User: What surface does this nanobody cover on its target, thioredoxin domain-containing protein 17 from Oppiidae?

Target: MKEIIVNNDFQTLLQTIEDISKDKSKSILVLLTGSKDPNGQSWCPDCVRAEPVIHDVLSDKSDDTVLVTTYIDRDPWKKADNSFRTHSQLRAKCVPTLINWQTSNRLEEGQLLDKQLLEMLLEE

Starting nanobody: QVQLVESGGGSVQAGGSLRLSCAASGKTDDISVMGWFRQAPGKEREGVAALMPDNGNKYYADSVKGRFTVSLDNAKNTVYLQMNSLKPEDTALYYCAALKRDKDDDGSSTYKWYWGQGTQVTVSA

Advisor: It covers a patch near the target's C-terminus: a strand from N105 to L107, the acidic E109, and helical residues including Q111, Q116 and L117. All three binding loops, CDR1 to CDR3, take part, as does the framework. Numbering runs sequentially along each chain, without an antibody scheme. All structures and outcomes here are computer predictions, not laboratory measurements. Each variant is compared with the template, the best design so far.

User: What happens with S to V at position 32 and R to T at position 101?

Advisor: In CDR1, S32 hydrogen-bonds to target Q111, while R101 in CDR3 forms a salt bridge with target E109. The modelled interface deteriorates. The variant cannot be placed reliably; losing either polar contact could be responsible.

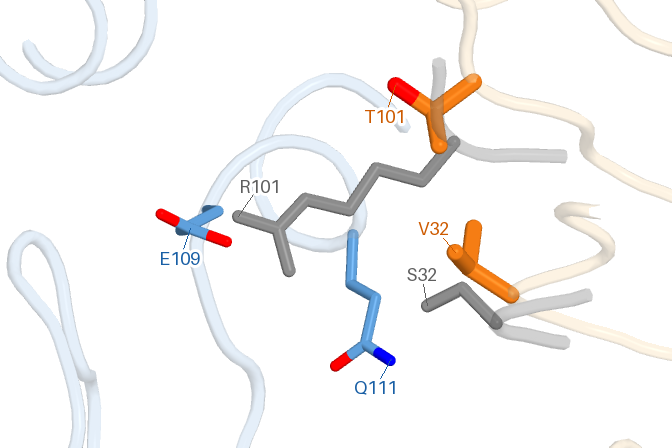
S to V at position 32 and R to T at position 101, with old side chains gray, new ones orange, and target E109 and Q111 blue. Dashes in these pictures mark polar contacts in a single prediction; the description keeps to bonds found in a majority of the models.

User: And Y to R at position 111?

Advisor: This CDR3 tyrosine lies against target E109 and G110 and hydrogen-bonds to E109. With arginine, the modelled interface deteriorates sharply, leaving no dependable binding geometry. A charge complementary to E109 apparently cannot replace the ring and its hydroxyl.

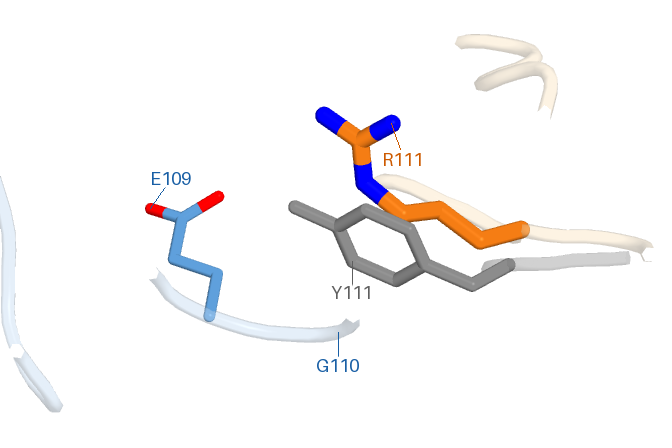
Y to R at position 111, overlaid on the template's pose beside target E109 and G110.

User: What about L to F at position 99 with S to H at position 109?

Advisor: Both are in CDR3: L99 rests on target Q111, and S109 grazes target D46, R49 and E109. The modelled interface is essentially unchanged, so the template stays. F99 meets target D114 instead, and H109 brushes R49, perhaps an even exchange of contacts.

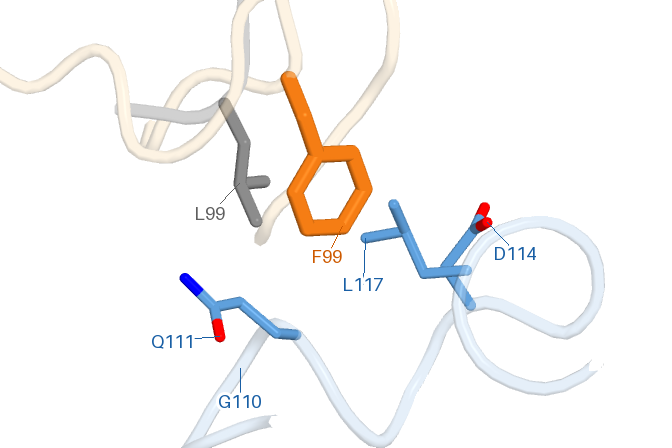
L to F at position 99, with target G110, Q111, D114 and L117.

User: What does G to Y at position 107 do?

Advisor: This CDR3 glycine has no persistent target contact. The modelled interface improves, and the variant becomes the template. The tyrosine finds no steady partner either, although binder Y59 gains contact with target E124. Replacing a flexible glycine may restrict the loop's shape, but direct contacts do not explain the gain.

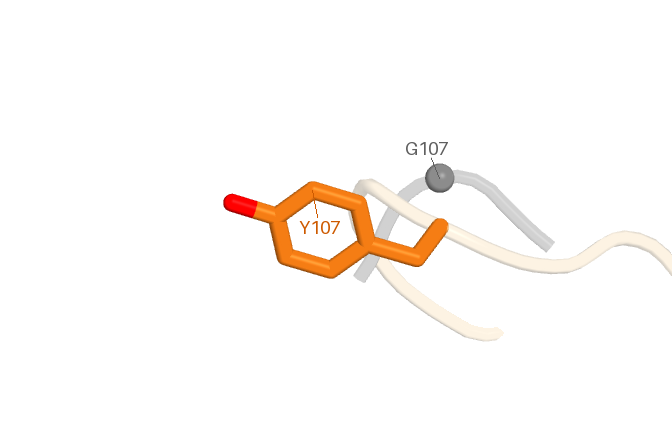
G to Y at position 107, with no target residue near enough to draw.

User: How about N to K at position 57 and S to D at position 109?

Advisor: N57 in CDR2 skims target R106, and binder S109 skims target D46 and R49. Here the modelled interface deteriorates. K57 hydrogen-bonds to target N105, but D109 sits near target E109, and repulsion between the acids may outweigh that bond.

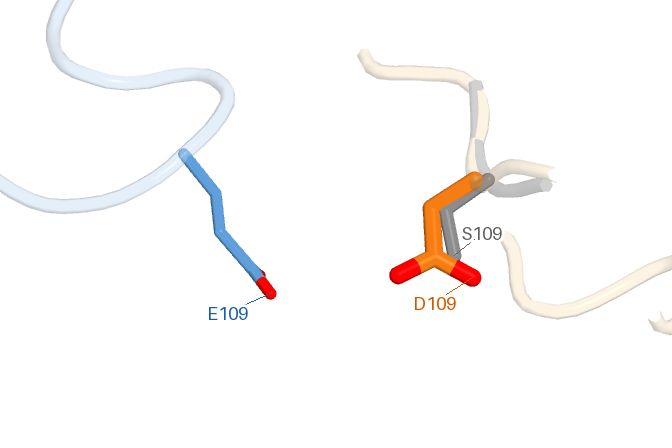
S to D at position 109, beside target E109.

User: And L to W at position 99 with Y to H at position 111?

Advisor: The leucine contacts target Q111, and the tyrosine holds target E109 and G110. The modelled interface deteriorates greatly, and the binder's placement is uncertain. Added bulk at 99, a smaller ring at 111, or both may be to blame.

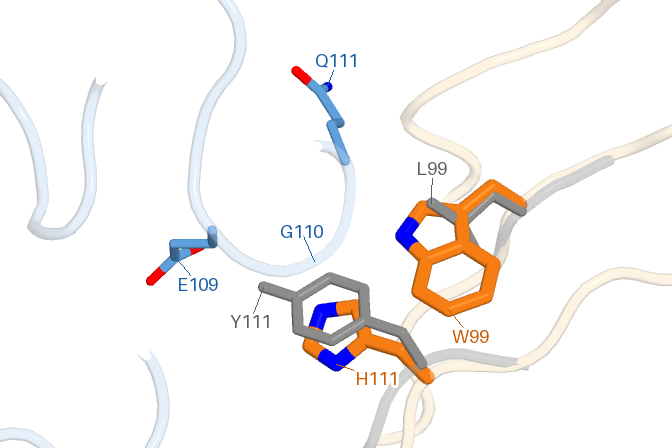
L to W at position 99 and Y to H at position 111, overlaid on the template's pose with target E109, G110 and Q111.

User: What about M to I at position 52?

Advisor: M52 in CDR2 leans on target Q111. The modelled interface holds about level, and the substitution is not kept. I52 only grazes target L107 and Q111. Binder Y59 gains target L121 while binder Y111 loses packing against E109, changes that may offset each other.

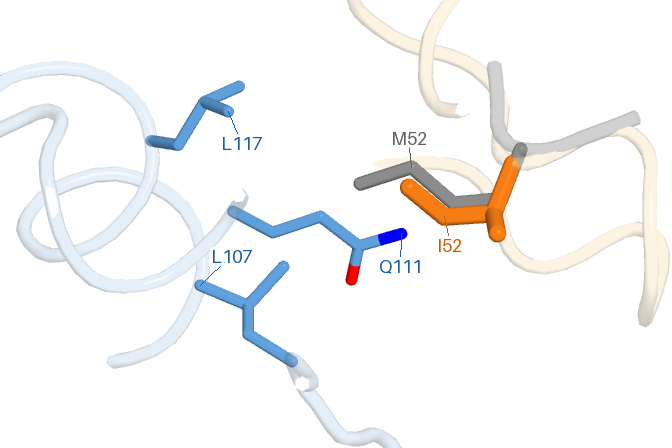
M to I at position 52, with target L107, Q111 and L117.

User: What follows from V to I at position 33 and S to T at position 109?

Advisor: V33 in CDR1 sits against target Q111 and L117; binder S109 lightly touches target D46 and R49. The pair makes the modelled interface deteriorate. I33 keeps both partners and T109 has no steady one, while binder S32 and M52 lose contacts with Q111. The larger isoleucine may displace its neighbours, though its effect is not isolated.

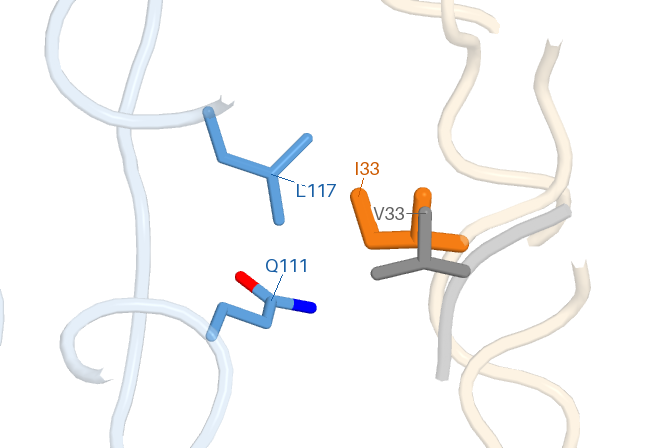
V to I at position 33, with target Q111 and L117.

User: And R to F at position 101?

Advisor: In this template, R101 only just reaches target E109. The modelled interface deteriorates. F101 finds no lasting partner, and binder Y59 loses target E124. A nonpolar ring probably suits this acidic neighbourhood poorly.

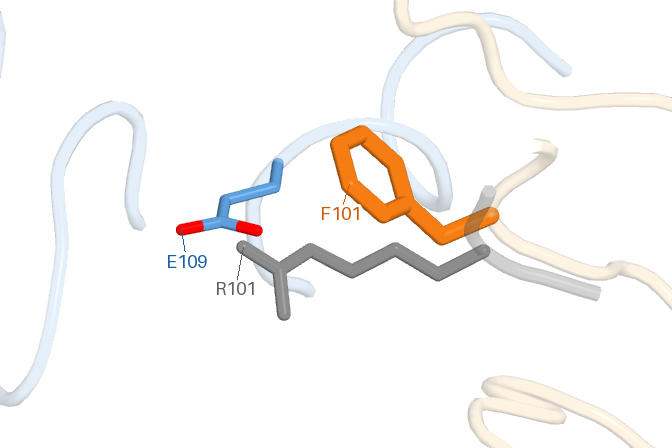
R to F at position 101, with target E109.

User: How about N to I at position 57 with R to N at position 101?

Advisor: The old residues make glancing contact with target R106 and E109, respectively. Little changes in the modelled interface, and the template stands. I57 packs against target N105, while N101 has no stable contact. Binder R45 gains a backbone hydrogen bond with target Q116, and Y59 reaches target L121, possibly compensating for the arginine.

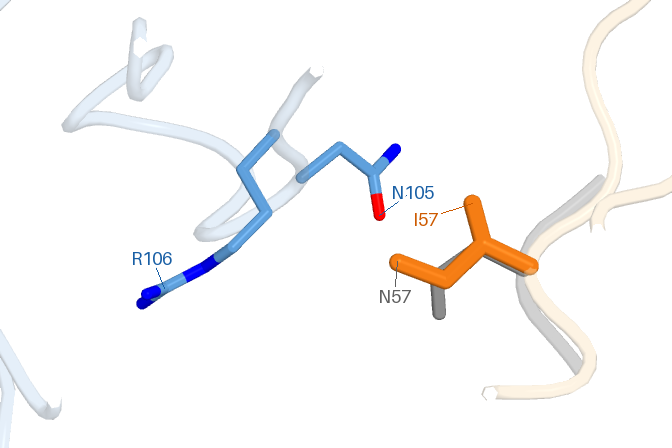
N to I at position 57, with target N105 and R106.

User: What about Y to F at position 59 and Y to H at position 111?

Advisor: Y59 in CDR2 lies across target N105, L107, M120 and E124 and hydrogen-bonds to the R106 backbone. Binder Y111 engages target E109 and G110. The modelled interface stays comparable, and neither substitution is kept. F59 loses the hydrogen bond but adds target L121; H111 keeps the packing and bonds to the G110 backbone. Binder K103, Y107 and S109 gain contacts with target E109, W77 and D46, respectively, which may balance the lost hydroxyls.

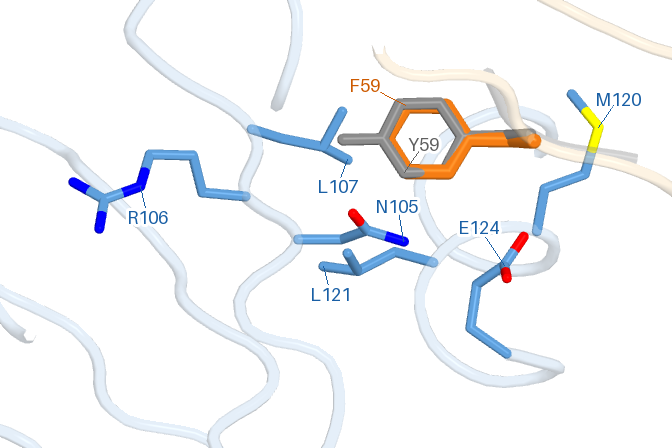
Y to F at position 59, with target N105, R106, L107, M120, L121 and E124.

User: And D to E at position 106 with S to D at position 108?

Advisor: Neither CDR3 residue touches the target consistently. The modelled interface improves greatly, making this the template. E106 forms a salt bridge with target R74. D108 forms another with target R49, rests on P45 and makes a backbone hydrogen bond with D46, despite their like charges. Binder Y107 gains packing on target C44 and a backbone-to-backbone bond with D46. The acids seem to fasten the loop to the arginines, though their separate shares are unknown.

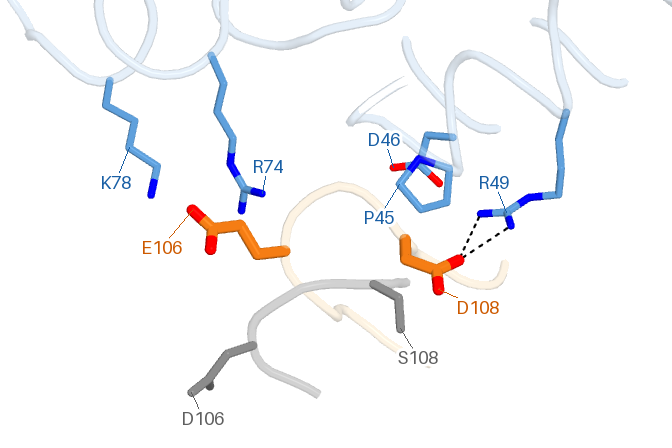
D to E at position 106 and S to D at position 108, with target P45, D46, R49, R74 and K78.

User: What happens with M to I at position 52 plus S to T at position 109?

Advisor: M52 contacts target Q111, and binder S109 now makes backbone hydrogen bonds with target D46 and R49. The modelled interface deteriorates. T109 preserves those bonds, but I52 only brushes target L107 and Q111. Despite gains elsewhere, the bridge to target R74 and packing on C44 disappear, suggesting that CDR3 shifts.

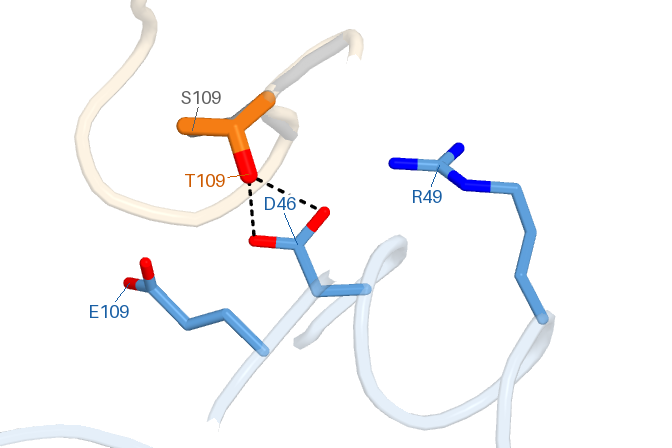
S to T at position 109, with target D46, R49 and E109.

User: How about D to Y at position 108 and Y to H at position 111?

Advisor: D108 engages target P45, D46 and R49, while Y111 holds target E109 and G110. The modelled interface deteriorates severely. Y108 retains only P45, and H111 only G110. Other binder residues lose contacts with target Q111, R74 and C44, so two attachment points probably weaken together.

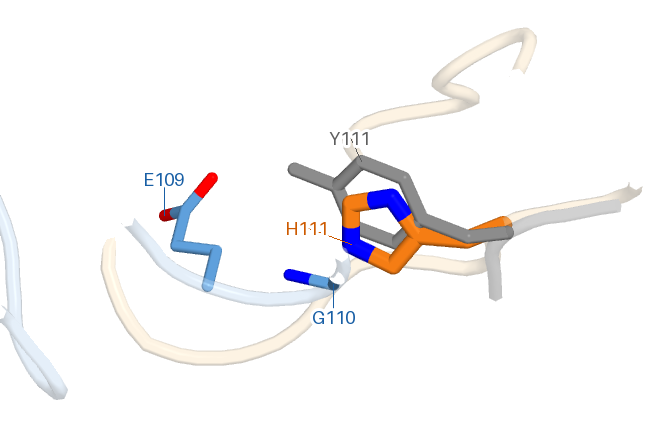
Y to H at position 111, with target E109 and G110.

User: And Y to D at position 111?

Advisor: The tyrosine covers target E109 and G110, hydrogen-bonding to the former. With aspartate, the modelled interface deteriorates. D111 touches only G110. Binder S109 gains a bond to target D46, but binder S32, E106 and D108 lose bonds to Q111, R74 and D46, respectively. A short acid likely lacks both the reach and the chemistry to engage E109.

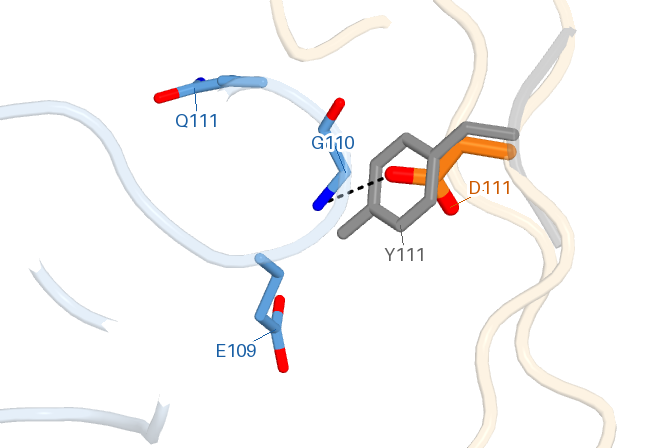
Y to D at position 111, with target E109, G110 and Q111.

User: What about Y to K at position 111?

Advisor: This replaces the same ring on target E109 and G110. The modelled interface deteriorates steeply, and no trustworthy arrangement emerges. As with arginine, a flexible positive chain seems a poor substitute for a flat ring.

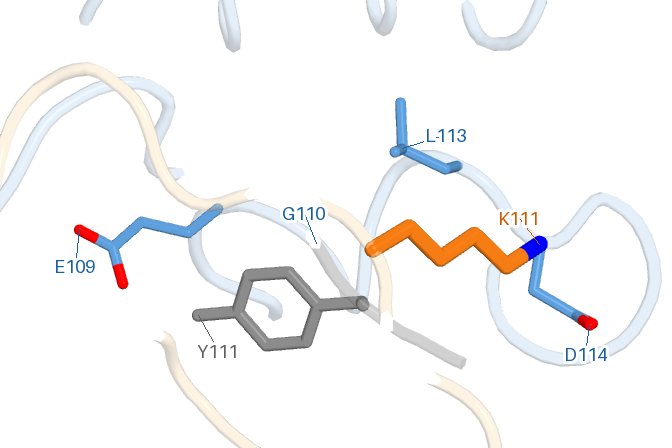
Y to K at position 111, with target E109, G110, L113 and D114.

User: What do R to K at position 101 and S to T at position 109 do?

Advisor: Here R101 forms a salt bridge with target E109, and S109 has backbone bonds with target D46 and R49. Together they make the modelled interface deteriorate. T109 keeps its bonds, but K101 scarcely reaches E109, and binder Y107 loses target C44 and R74. Lysine's shorter reach or threonine's branching could contribute.

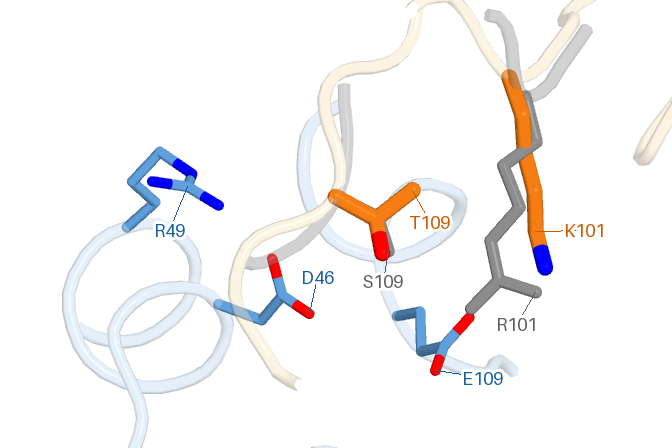
R to K at position 101 and S to T at position 109, with target D46, R49 and E109.

User: And T to I at position 28 with S to T at position 109?

Advisor: T28 in CDR1 has no regular partner; S109 bonds to target D46 and R49. The modelled interface is much the same, so the template remains. I28 also lacks a partner. T109 keeps the backbone bonds and adds packing and a hydrogen bond with D46, perhaps offsetting the lost bridge to target R74 and packing on C44.

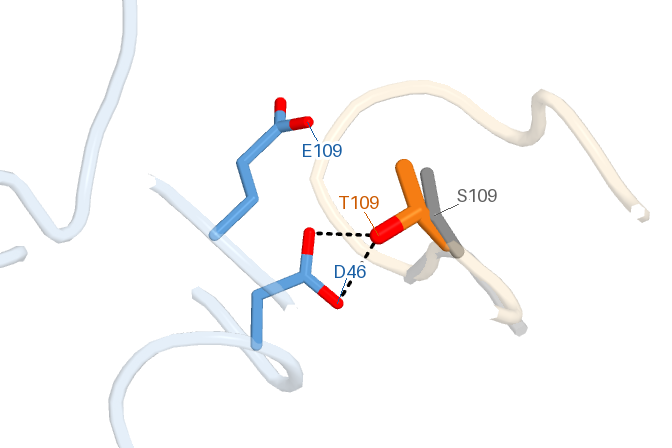
S to T at position 109, with target D46 and E109.

User: Which design is best overall?

Advisor: The one carrying G to Y at position 107, D to E at position 106 and S to D at position 108. Its interface is confidently predicted and, as modelled, far better than the starting one.

Final nanobody: QVQLVESGGGSVQAGGSLRLSCAASGKTDDISVMGWFRQAPGKEREGVAALMPDNGNKYYADSVKGRFTVSLDNAKNTVYLQMNSLKPEDTALYYCAALKRDKDDEYDSTYKWYWGQGTQVTVSA

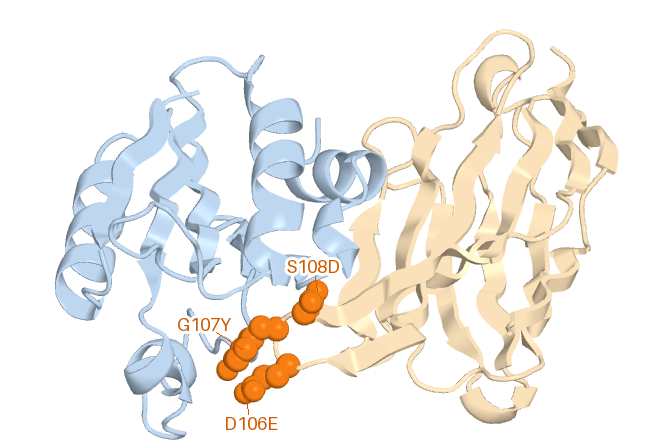
The final complex, with the target pale blue, the binder pale orange and side chains that differ from the start as orange spheres.

User: What does this target want from a binder?

Advisor: The predictions favor an aromatic residue flanked by acids in CDR3. Binder E106 and D108 pair with target R74 and R49, while Y107 lies against target W43, C44, R74, W77 and V95. Serine is favored at binder position 109, where no variant carrying a replacement improves on its template.

Around target E109, they favor arginine at binder position 101 and tyrosine at 111. Asparagine at 101 and histidine at 111 each break even in only one combination. Binder S32, V33, M52 and L99 give target Q111 a hydrogen bond and nonpolar packing. Aromatic residues cover much of the rest: Y59 on the target's strand, and the unvaried F37 and W113 on target Q116 and L117.

The predictions argue against charged residues at binder position 111 and phenylalanine at 101. Less certainly, because the evidence comes from paired substitutions, they also discourage an acid at 109, extra bulk at 33 and removing the acid at 108.